# Reworking an Antibody Fv Interface, One Swap at a Time

The target is the UBN2 domain-containing protein from Sesamum, and the binder is an antibody Fv whose two chains are each numbered sequentially from their first residue.

Target sequence: MLRMKEVHVVPDRHIRYAATKAFFRTKMAEGSSVQSHGVKMLSLVQKLEYLKAGLDNDTYIDVILQSLPPSYDPFIINYNMNGLDKSIHELINMLVQYETTTHKTVRGY

Starting binder, heavy chain then light chain: VH: EVQLVESGGGLVQPGGSLRLSCAASGFTLSNSDMHWVRQAPGKGLEWVAGIDLGDGETYYADSVKGRFTISADTSKNTAYLQMNSLRAEDTAVYYCARGDDDDPLLLKYWGQGTLVTVSS VL: DIQMTQSPSSLSASVGDRVTITCRASQDIFAFLAWYQQKPGKAPKLLISWADILESGVPSRFSGSGSGTDFTLTISSLQPEDFATYYCQQDLSDSETFGQGTKVEIK

Here is the predicted structure of the unmutated complex.
């Protein structure tokens, strides 16, 4: 049985609407940092959870993958074909490693 | 280019009224969360009021609730702060600010400020 | 309301110094913390959002860190244009609140 004080903690609708919109609409620009993008997406997930508007992990992963630019299509194909089931943190770590190995910094050549 | 320009500040006696304006350019006001933030001389920043222009909901700090009213006229692309029953502690520079598209509480764009002095 | 406490209230430093400013929230705000710079007679300028993401055009000597309740703004090598007052702000709840400010002065 909920107490009246507990039901007074109601998420702010316009903040929830903005966080939901940002999460589904944020896209990573081609050539930008996937770590910075990952931090932003994770922060939006944390805000949705705070606002009691959380989604399941599979939905979070799907939206994050769909937010990536075309240069990540090989990663997304491989992720889906192997049936991977990772946390958001694990996914972000994998994306950072992918960026490092495929977009190596300019080496003295 | 987003720009915000406040006007309407001045000297007013306690108990008086004043209306501040915030003229916006470089964006359509109707798609924005707009805020007023004040700074008393030599003091820190204090959020005063906000309006979500998507649904017209308004929000106020306890210190101004019942005395101040935030509003907007989208045909003039201008936000307003109506200040009534002014007190000496309302003396401050008043800034208008625009919220970020992704986080409406993140104050990304600021005007130059307008000074309100409340003294006898 | 979520209270934001900055430390120190002021500091003196020389050009080239590493400067660290802290901000503490009265409850968990995850990474919903912003940092603003304000120079005398000017409006505040947003420097950092989401605790550690630099806004466009902000020099890389600025960095932010932290999550939860404890946050840090660092200037790795202080420049003459960095002498200003710095404010943290939580952007988790509608009751927007600022820290009291930290004034960084020339030694």
């Amino acid at each position: 049985m909920l107490r009246m004080k507990e039901v007074h903690v109601v998420p702010d609708r316009h903040i929830r609407y903005a966080a939901t919109k940002a999460f589904f609409r944020t896209k990573m620009a081609e050539g930008s940092s996937v770590q910075s993008h990952g931090v932003k997406m994770l922060s939006l997930v944390q805000k949705l959870e705070y606002l009691k508007a959380g989604l399941d992990n599979d939905t979070y992963i799907d939206v994050i993958l769909q937010s990536l630019p075309p240069s990540y299509d090989p990663f997304i194909i491989n992720y889906n074909m192997n049936g991977l089931d990772k946390s958001i943190h694990e996914l972000i770590n994998m994306l950072v490693q992918y960026e490092t190995t495929t977009h190596k910094t300019v080496r003295g050549y | 280019e987003v720009q915000l320009v406040e006007s309407g500040g001045g000297l007013v006696q306690p108990g008086g009224s004043l209306r501040l304006s915030c003229a916006a350019s470089g964006f359509t006001l109707s798609n924005s969360d707009m805020h007023w933030v004040r700074q008393a001389p030599g003091k820190g920043l204090e959020w005063v009021a906000g309006i979500d222009l998507g649904d017209g909901e308004t929000y106020y700090a306890d210190s101004v609730k019942g005395r101040f009213t935030i509003s907007a006229d989208t045909s003039k692309n201008t936000a307003y702060l109506q200040m009534n029953s002014l007190r000496a502690e309302d003396t401050a520079v008043y800034y208008c600010a625009r919220g970020d598209d992704d986080d409406p509480l993140l104050l990304k764009y600021w005007g130059q400020g307008t000074l309100v002095t409340v003294s006898s | 309301d979520i209270q934001m406490t900055q430390s120190p209230s002021s500091l003196s430093a020389s050009v080239g110094d590493r400067v660290t400013i802290t901000c503490r929230a009265s409850q968990d705000i995850f990474a919903f913390l912003a940092w603003y710079q304000q120079k005398p007679g000017k409006a505040p300028k947003l420097l950092i959002s989401w605790a550690d993401i630099l806004e466009s055009g902000v020099p890389s000597r600025f960095s932010g860190s932290g999550s939860g309740t404890d946050f840090t703004l660092t200037i790795s090598s202080l420049q003459p244009e960095d002498f200003a007052t710095y404010y943290c702000q939580q952007d988790l709840s509608d009751s927007e609140t600022f820290g009291q400010g930290t004034k960084v002065e020339i030694k």

All structures and outcomes here are computed, not measured: each change in binding reflects how a structure prediction model scored that variant's interface.

## Heavy-chain L to F at position 105, light-chain A to L at position 31

The first step paired a swap in CDR-H3, heavy-chain L to F at position 105, with one in CDR-L1, light-chain A to L at position 31. What the pair produced, where the target is concerned, was predicted to be weaker binding. The starting design remained the reference. In it, heavy-chain L105 packed against target I15, while light-chain A31 made only slight contact with target S43. The model could not place the variant reliably, so no new contacts can be read. Both new side chains are larger than the old ones, and one or both may have fitted poorly.

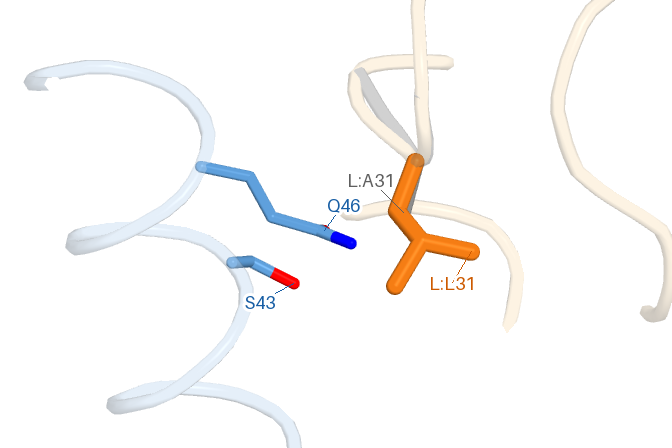
Light-chain A to L at position 31, with the old side chain in gray, the new one in orange and target residues S43 and Q46 in blue; the variant is laid onto the earlier pose. Only one of the repeated predictions is pictured each time, with dashes for its possible hydrogen bonds; some don't hold up in repeat predictions, and the text doesn't count them.

## Heavy-chain D to L at position 52

This step made one swap in CDR-H2, heavy-chain D to L at position 52. Benchmarked against the reference, the L52 variant was predicted to rank higher for binding, and it became the new reference. D52 had packed on target H14. L52 kept that contact and added target I15, a nonpolar partner that probably suits L better than a charged D. Nearby, heavy-chain D33 now packed on H14 and heavy-chain Y59 hydrogen-bonded to target D12. One less welcome neighbor appeared too: heavy-chain E57 came close to D12, which carries the same negative charge.

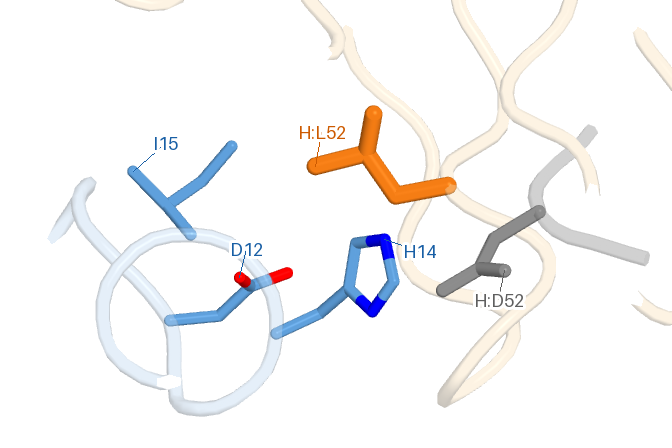
Heavy-chain D to L at position 52, shown with target residues D12, H14 and I15.

## Heavy-chain D to Y at position 102

The next swap was in CDR-H3, heavy-chain D to Y at position 102. Here is the model's call for it: predicted binding was flat, and the reference did not change. D102 had packed on target A22 and formed a salt bridge with target K40. Y102 gave up that charge pairing for a broader set of contacts, with target T26, H37, K40, M41 and L44, and a hydrogen bond to H37. The whole binder also sat differently on the target. The loss of the salt bridge may have offset the wider contact made by the aromatic ring.

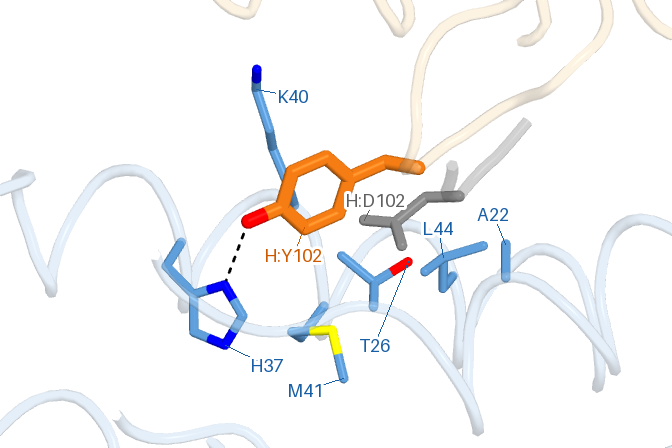
Heavy-chain D to Y at position 102, with target residues A22, T26, H37, K40, M41 and L44; the old binder is laid onto the new pose.

## Heavy-chain E to Y at position 57

This step returned to CDR-H2 with heavy-chain E to Y at position 57. The interaction made by the Y57 variant was predicted to keep the strength of the reference, which stayed in place. E57 had sat near target D12, negative beside negative. Y57 removed that clash of charge but found no steady partner on the target, and heavy-chain Y59 lost its hydrogen bond to D12. Relief from the repulsion and loss of the hydrogen bond may have roughly cancelled.

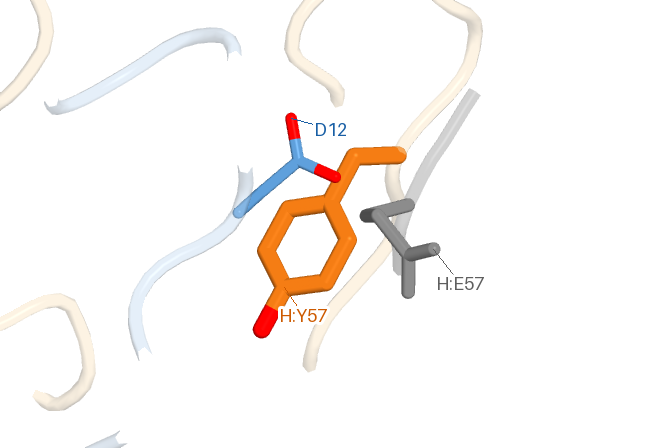
Heavy-chain E to Y at position 57, shown with target residue D12.

## Light-chain F to M at position 30 and A to F at position 31

Two neighbors in CDR-L1 changed together: light-chain F to M at position 30 and light-chain A to F at position 31. It was through this pair that the binder was modified, and its predicted affinity for the target held steady. The reference was kept. F30 had packed on target Q46, and the backbone of A31 had hydrogen-bonded to target S43. In a different overall pose, M30 packed on target Y50, while F31 packed on K47, Y50 and L51. The aromatic ring had in effect moved one position along, which may be why little was gained or lost.

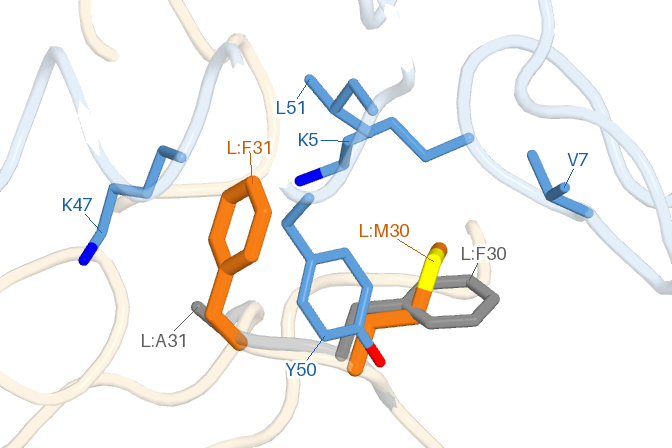
Light-chain F to M at position 30 and A to F at position 31, with target residues K5, V7, K47, Y50 and L51; the old binder is laid onto the new pose.

## Heavy-chain P to E at position 104

This step made a single swap in CDR-H3, heavy-chain P to E at position 104. What it produced, where the target is concerned, was predicted to be far weaker binding, so the reference stood. P104 had packed on target I15 and A18, two nonpolar residues. With E104 the model found no dependable placement, leaving no new contacts to compare. A likely reason is that a charged side chain suits that nonpolar surface poorly.

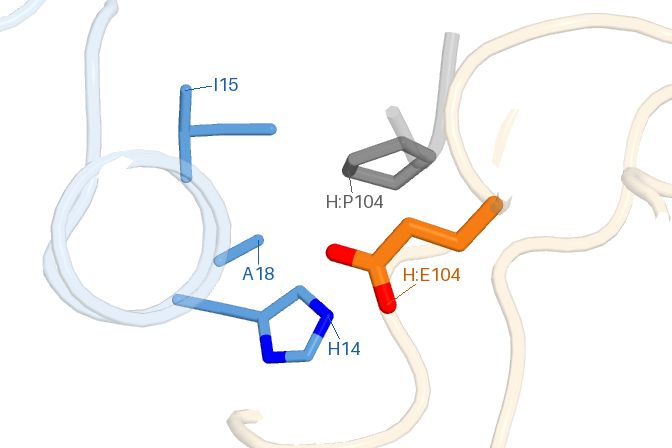
Heavy-chain P to E at position 104, with target residues H14, I15 and A18; the variant is laid onto the earlier pose.

## Heavy-chain Y to K at position 59, light-chain D to G at position 94

One swap fell in CDR-H2, heavy-chain Y to K at position 59, and the other in CDR-L3, light-chain D to G at position 94. Benchmarked against the reference, the double variant was predicted to rank lower for binding, and it was not carried forward. Y59 had hydrogen-bonded to target D12; K59 packed on D12 instead. D94 had no steady partner, and G94 only grazed target D12 and I15. Elsewhere, heavy-chain D33 lost H14 and L52 lost I15, although heavy-chain P104 gained H14. K beside D12 is a favorable pairing of charges, so the local contacts do not explain the drop.

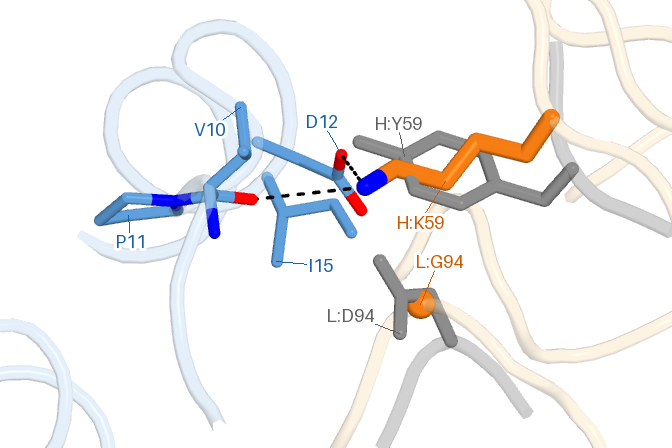
Heavy-chain Y to K at position 59 and light-chain D to G at position 94, shown with target residues V10, P11, D12 and I15.

## Heavy-chain P to N at position 104

Position 104 in CDR-H3 was tried again, this time as heavy-chain P to N. Here is the call for it: predicted binding was sharply down, and the reference was unchanged. The contacts at stake were the same, P104 against target I15 and A18, and again the model gave no trustworthy pose. N is uncharged but polar, so charge alone need not be the difficulty. A polar group facing nonpolar I15 and A18 would account for both this result and the one with E.

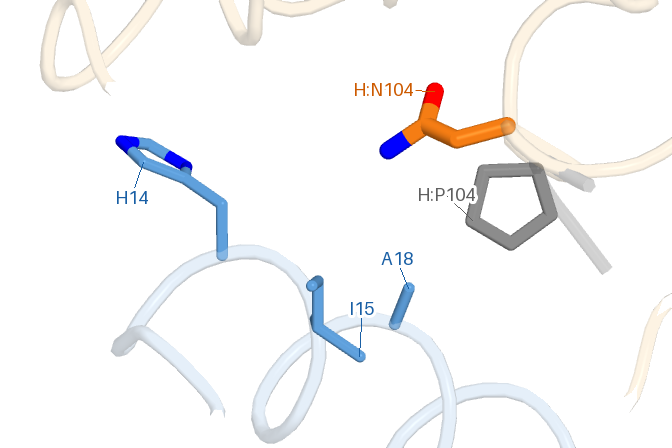
Heavy-chain P to N at position 104, shown with target residues H14, I15 and A18.

## Light-chain A to F at position 31

Here light-chain A to F at position 31, in CDR-L1, was made without its earlier companion. The interaction made by the F31 variant was predicted to lose much of its strength against the reference, which remained. The backbone of A31 had hydrogen-bonded to target S43, and no confident placement replaced it. The same F had been tolerated when position 30 became M. One inference is that two adjacent bulky rings, F30 and F31, are hard to accommodate together.

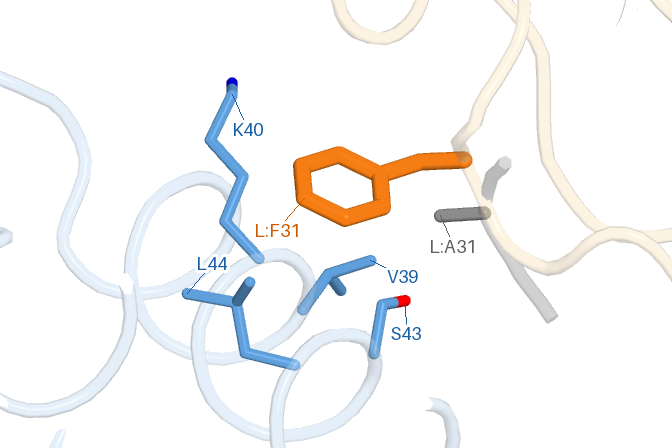
Light-chain A to F at position 31, shown with target residues V39, K40, S43 and L44.

## Heavy-chain P to M at position 104, light-chain F to M at position 30 and D to L at position 94

Three swaps came together: heavy-chain P to M at position 104 in CDR-H3, light-chain F to M at position 30 in CDR-L1, and light-chain D to L at position 94 in CDR-L3. It was through this trio that the binder was modified, and its predicted affinity for the target fell steeply. The reference held. P104 had packed on target I15 and A18, and F30 on target Q46, while D94 had no steady contact. No reliable pose emerged. M is nonpolar, so polarity cannot be blamed at position 104 here, and the trio does not show which swap did the harm.

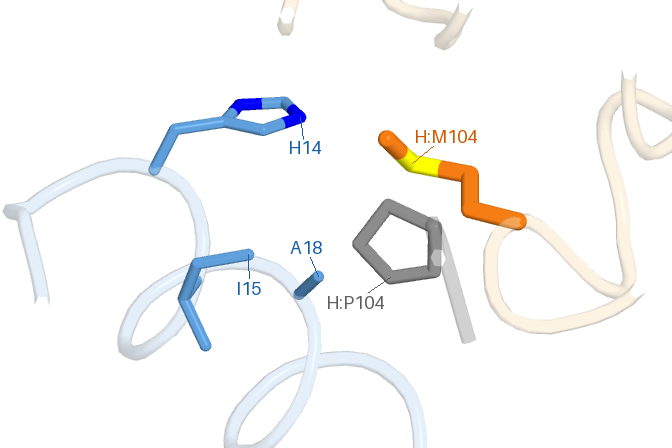
Heavy-chain P to M at position 104, with target residues H14, I15 and A18; the variant is laid onto the earlier pose.

## Heavy-chain D to S at position 33 and L to V at position 105, light-chain D to W at position 91

This step changed CDR-H1, heavy-chain D to S at position 33; CDR-H3, heavy-chain L to V at position 105; and CDR-L3, light-chain D to W at position 91. What the three produced, where the target is concerned, was predicted to be unaltered binding, and the reference stayed. D33 had hydrogen-bonded to and packed on target H14, and L105 had packed on target I15; S33 and V105 held neither contact. W91, like D91, only brushed target K47. Heavy-chain L52 also lost I15 and Y59 lost D12, while E57 gained packing on H14. The listed losses outnumber the gains, so the contacts do not explain the level result.

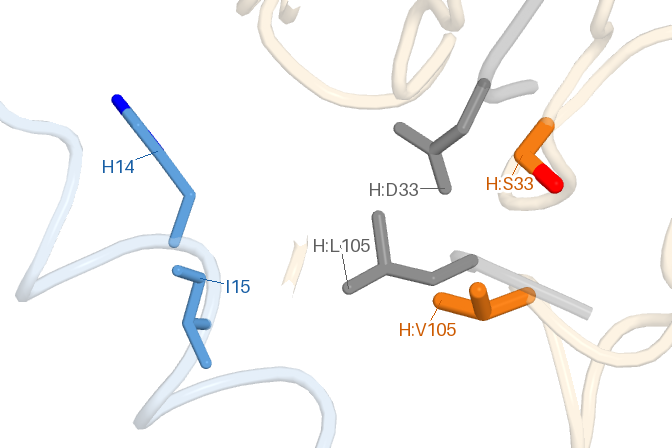
Heavy-chain D to S at position 33 and L to V at position 105, shown with target residues H14 and I15.

## Heavy-chain L to N at position 52, light-chain F to L at position 30 and I to Q at position 53

The swaps here were heavy-chain L to N at position 52 in CDR-H2, light-chain F to L at position 30 in CDR-L1, and light-chain I to Q at position 53 in CDR-L2. Benchmarked against the reference, the triple variant was predicted to rank far lower for binding and was set aside. L52 had packed on target H14 and I15, F30 on Q46, and I53 on K40. The model offered no dependable pose in exchange. Two nonpolar side chains became polar and an aromatic ring was lost, any of which may have contributed.

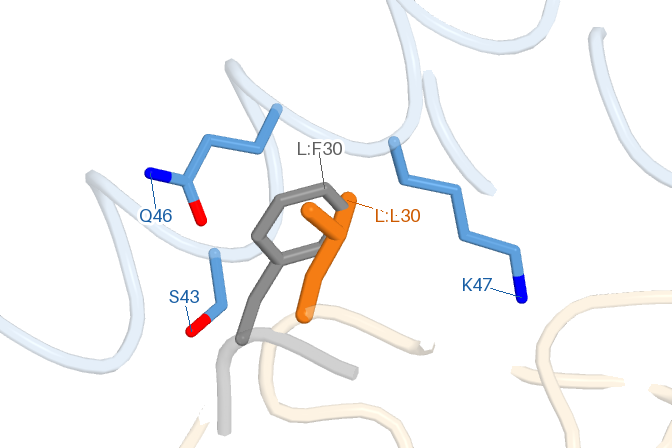
Light-chain F to L at position 30, shown with target residues S43, Q46 and K47.

## Heavy-chain D to E at position 55 and E to Y at position 57, light-chain L to F at position 92

Two swaps fell in CDR-H2, heavy-chain D to E at position 55 and E to Y at position 57, and one in CDR-L3, light-chain L to F at position 92. Here is the call for the three: predicted binding was up, and the variant became the new reference. D55 had sat near like-charged target D12, whereas E55 formed a salt bridge with target R13. Y57 again lacked a steady partner. F92 kept L92's packing on target K47 and Y50, and its backbone hydrogen-bonded to K47. Heavy-chain Y59 lost D12 and L105 lost I15. Opposite charges meeting at R13 may have helped, but the three swaps cannot be separated.

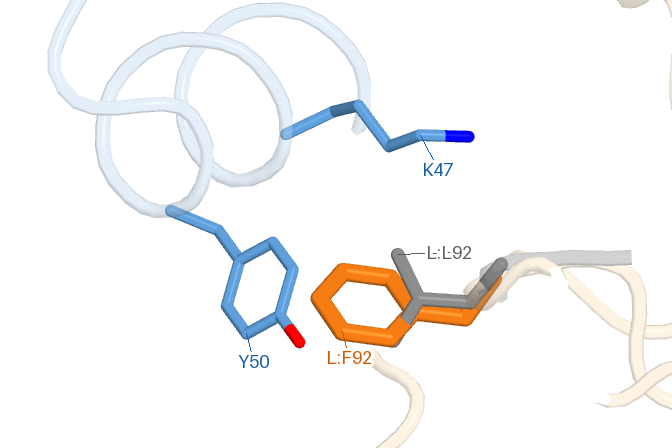
Light-chain L to F at position 92, shown with target residues K47 and Y50.

## Heavy-chain D to Y at position 102, light-chain E to Q at position 55

Heavy-chain D to Y at position 102 returned in CDR-H3, now joined by light-chain E to Q at position 55 in CDR-L2. The interaction made by the double variant was predicted to lose a great deal of strength against the reference, which was retained. D102 had held a salt bridge with target K40. Y102 packed instead on target R25 and T26, without the contact to H37 seen when this swap was first tried. Light-chain position 55 had no steady target contact before or after. Heavy-chain L105 regained I15. The lost charge pairing may have mattered, though the two swaps came together.

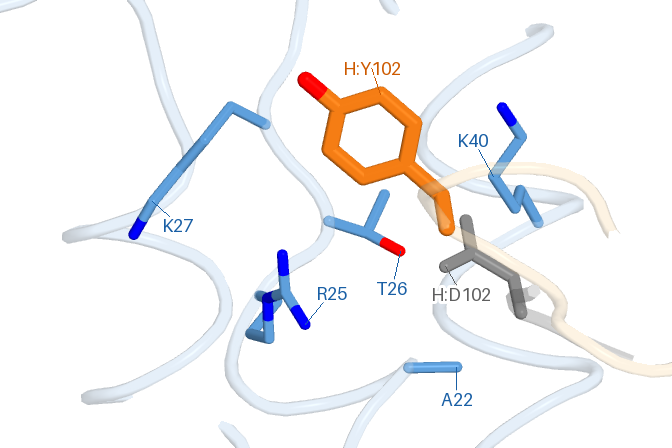
Heavy-chain D to Y at position 102, shown with target residues A22, R25, T26, K27 and K40.

## Heavy-chain G to E at position 54 and D to N at position 103

This step combined heavy-chain G to E at position 54 in CDR-H2 with heavy-chain D to N at position 103 in CDR-H3. It was through this pair that the binder was modified, and its predicted affinity for the target rose, giving a new reference. G54 had touched nothing steadily. E54 packed on and hydrogen-bonded to target Y17, and formed salt bridges with K21 and R25. Position 103 had no steady contact before or after. The pose shifted: heavy-chain E55 gained A18 and Y57 gained I15, while P104 lost A18. A negative side chain facing two positive ones is a plausible source of the gain, although the pair was not tested apart.

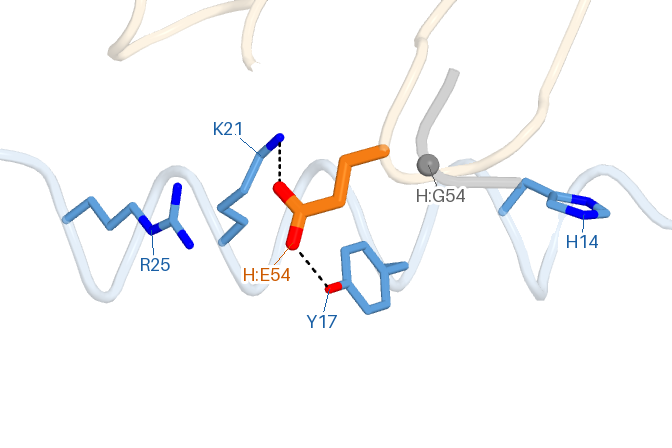
Heavy-chain G to E at position 54, shown with target residues H14, Y17, K21 and R25.

## Heavy-chain E to W at position 55, light-chain F to Y at position 92 and D to I at position 94

The swaps were heavy-chain E to W at position 55 in CDR-H2, with light-chain F to Y at position 92 and D to I at position 94, both in CDR-L3. What they produced, where the target is concerned, was predicted to be far weaker binding, and the reference stood. E55 had packed on target H14, Y17 and A18 and formed a salt bridge with K21. In a different pose, W55 met L42 and H89 instead. Y92 moved from K47 and Y50 to T26, K40 and L44, and I94 from I15 to V39. W cannot replace E55's charge pairing with K21, which may be part of the cost.

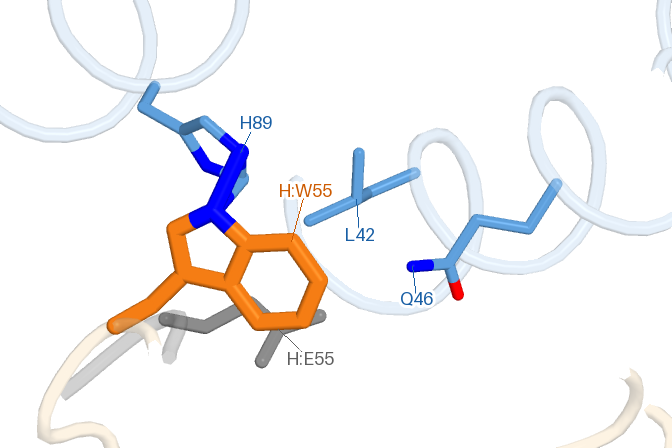
Heavy-chain E to W at position 55, with target residues L42, Q46 and H89; the old binder is laid onto the new pose.

## Light-chain F to H at position 30

A single swap followed in CDR-L1, light-chain F to H at position 30. Benchmarked against the reference, the H30 variant was predicted to rank far lower for binding, so the reference was kept. Locally little seemed amiss: H30 still packed on target S43 and Q46, as F30 had, and added a hydrogen bond to Q46. The losses lay on the heavy chain, where E54 no longer packed on Y17, E55 on A18, or Y57 on I15. Those losses accompany the drop, but the contacts do not show how a light-chain swap caused them.

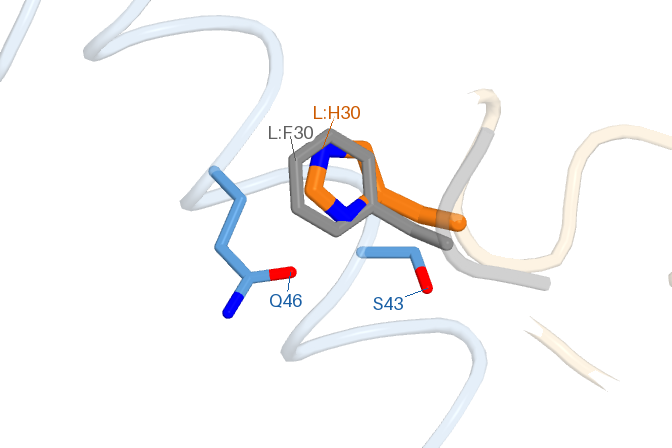
Light-chain F to H at position 30, shown with target residues S43 and Q46.

## Heavy-chain D to Y at position 102, on the current reference

Heavy-chain D to Y at position 102, in CDR-H3, was tried once more by itself. Here is the call for it: predicted binding was up, and the variant became the reference. D102 had packed on target T26 and K40, with a salt bridge to K40. Y102 lost the salt bridge but packed on T26, H37, K40 and M41 and hydrogen-bonded to H37. Light-chain F30 gained Y50, and I53 gained V39 and K40, while F30, A31 and F32 gave up contacts with S43 or L44. The aromatic ring's broader contact probably now outweighed the lost charge pairing. By this point E54 supplied other salt bridges, which may have made that loss easier to bear.

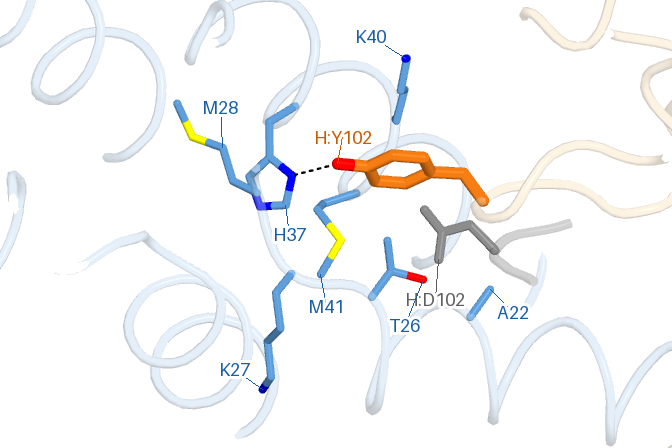
Heavy-chain D to Y at position 102, shown with target residues A22, T26, K27, M28, H37, K40 and M41.

## The best design overall

The variant from this last step was the best overall, and its binding was predicted to be far stronger than that of the starting design. It carried heavy-chain L52, E54, E55, Y57, Y102 and N103, and light-chain F92.

Best design, heavy chain then light chain: VH: EVQLVESGGGLVQPGGSLRLSCAASGFTLSNSDMHWVRQAPGKGLEWVAGILLEEGYTYYADSVKGRFTISADTSKNTAYLQMNSLRAEDTAVYYCARGDDYNPLLLKYWGQGTLVTVSS VL: DIQMTQSPSSLSASVGDRVTITCRASQDIFAFLAWYQQKPGKAPKLLISWADILESGVPSRFSGSGSGTDFTLTISSLQPEDFATYYCQQDFSDSETFGQGTKVEIK

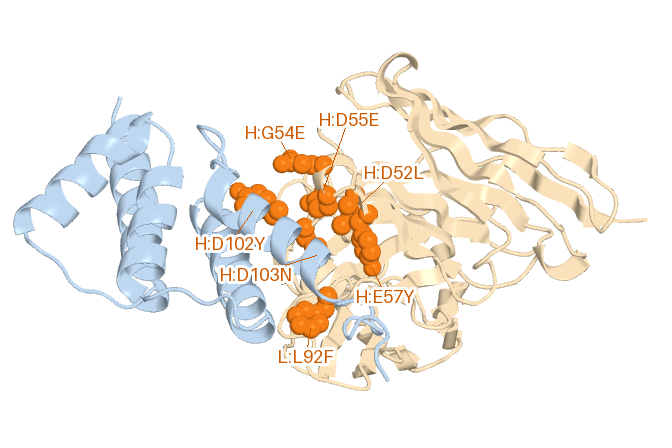
The whole final complex, with the target in pale blue, the binder in pale orange and the side chains that differ from the start as orange spheres.

## What this target wants from a binder

The predictions favor negative charge in CDR-H2, at heavy-chain positions 54 and 55, facing target K21 and R25. Both E residues arrived alongside other swaps, so their separate worth is unproven. Near target D12, negative side chains are less suitable. Heavy-chain L52 was favored when tested alone, although it is not among the main contacts of the final pose.

Heavy-chain position 102 favors Y, provided it reaches target H37, K40 and M41. The same swap ranged from far worse, beside a second swap, to better, so its value depends on the rest of the binder.

On the light chain, an aromatic F is favored at position 30: H alone was predicted to be far worse, and M was tolerated only alongside F31. F92, whose backbone hydrogen-bonds to target K47, looks useful but was never isolated. Light-chain W50 and F32, which touch K40, S43 and K47, were never varied.

The predictions advise against replacing heavy-chain P104 with polar E or N, and M did no better in company. They also advise against a lone F at light-chain position 31. Any of these preferences could change once binding is measured.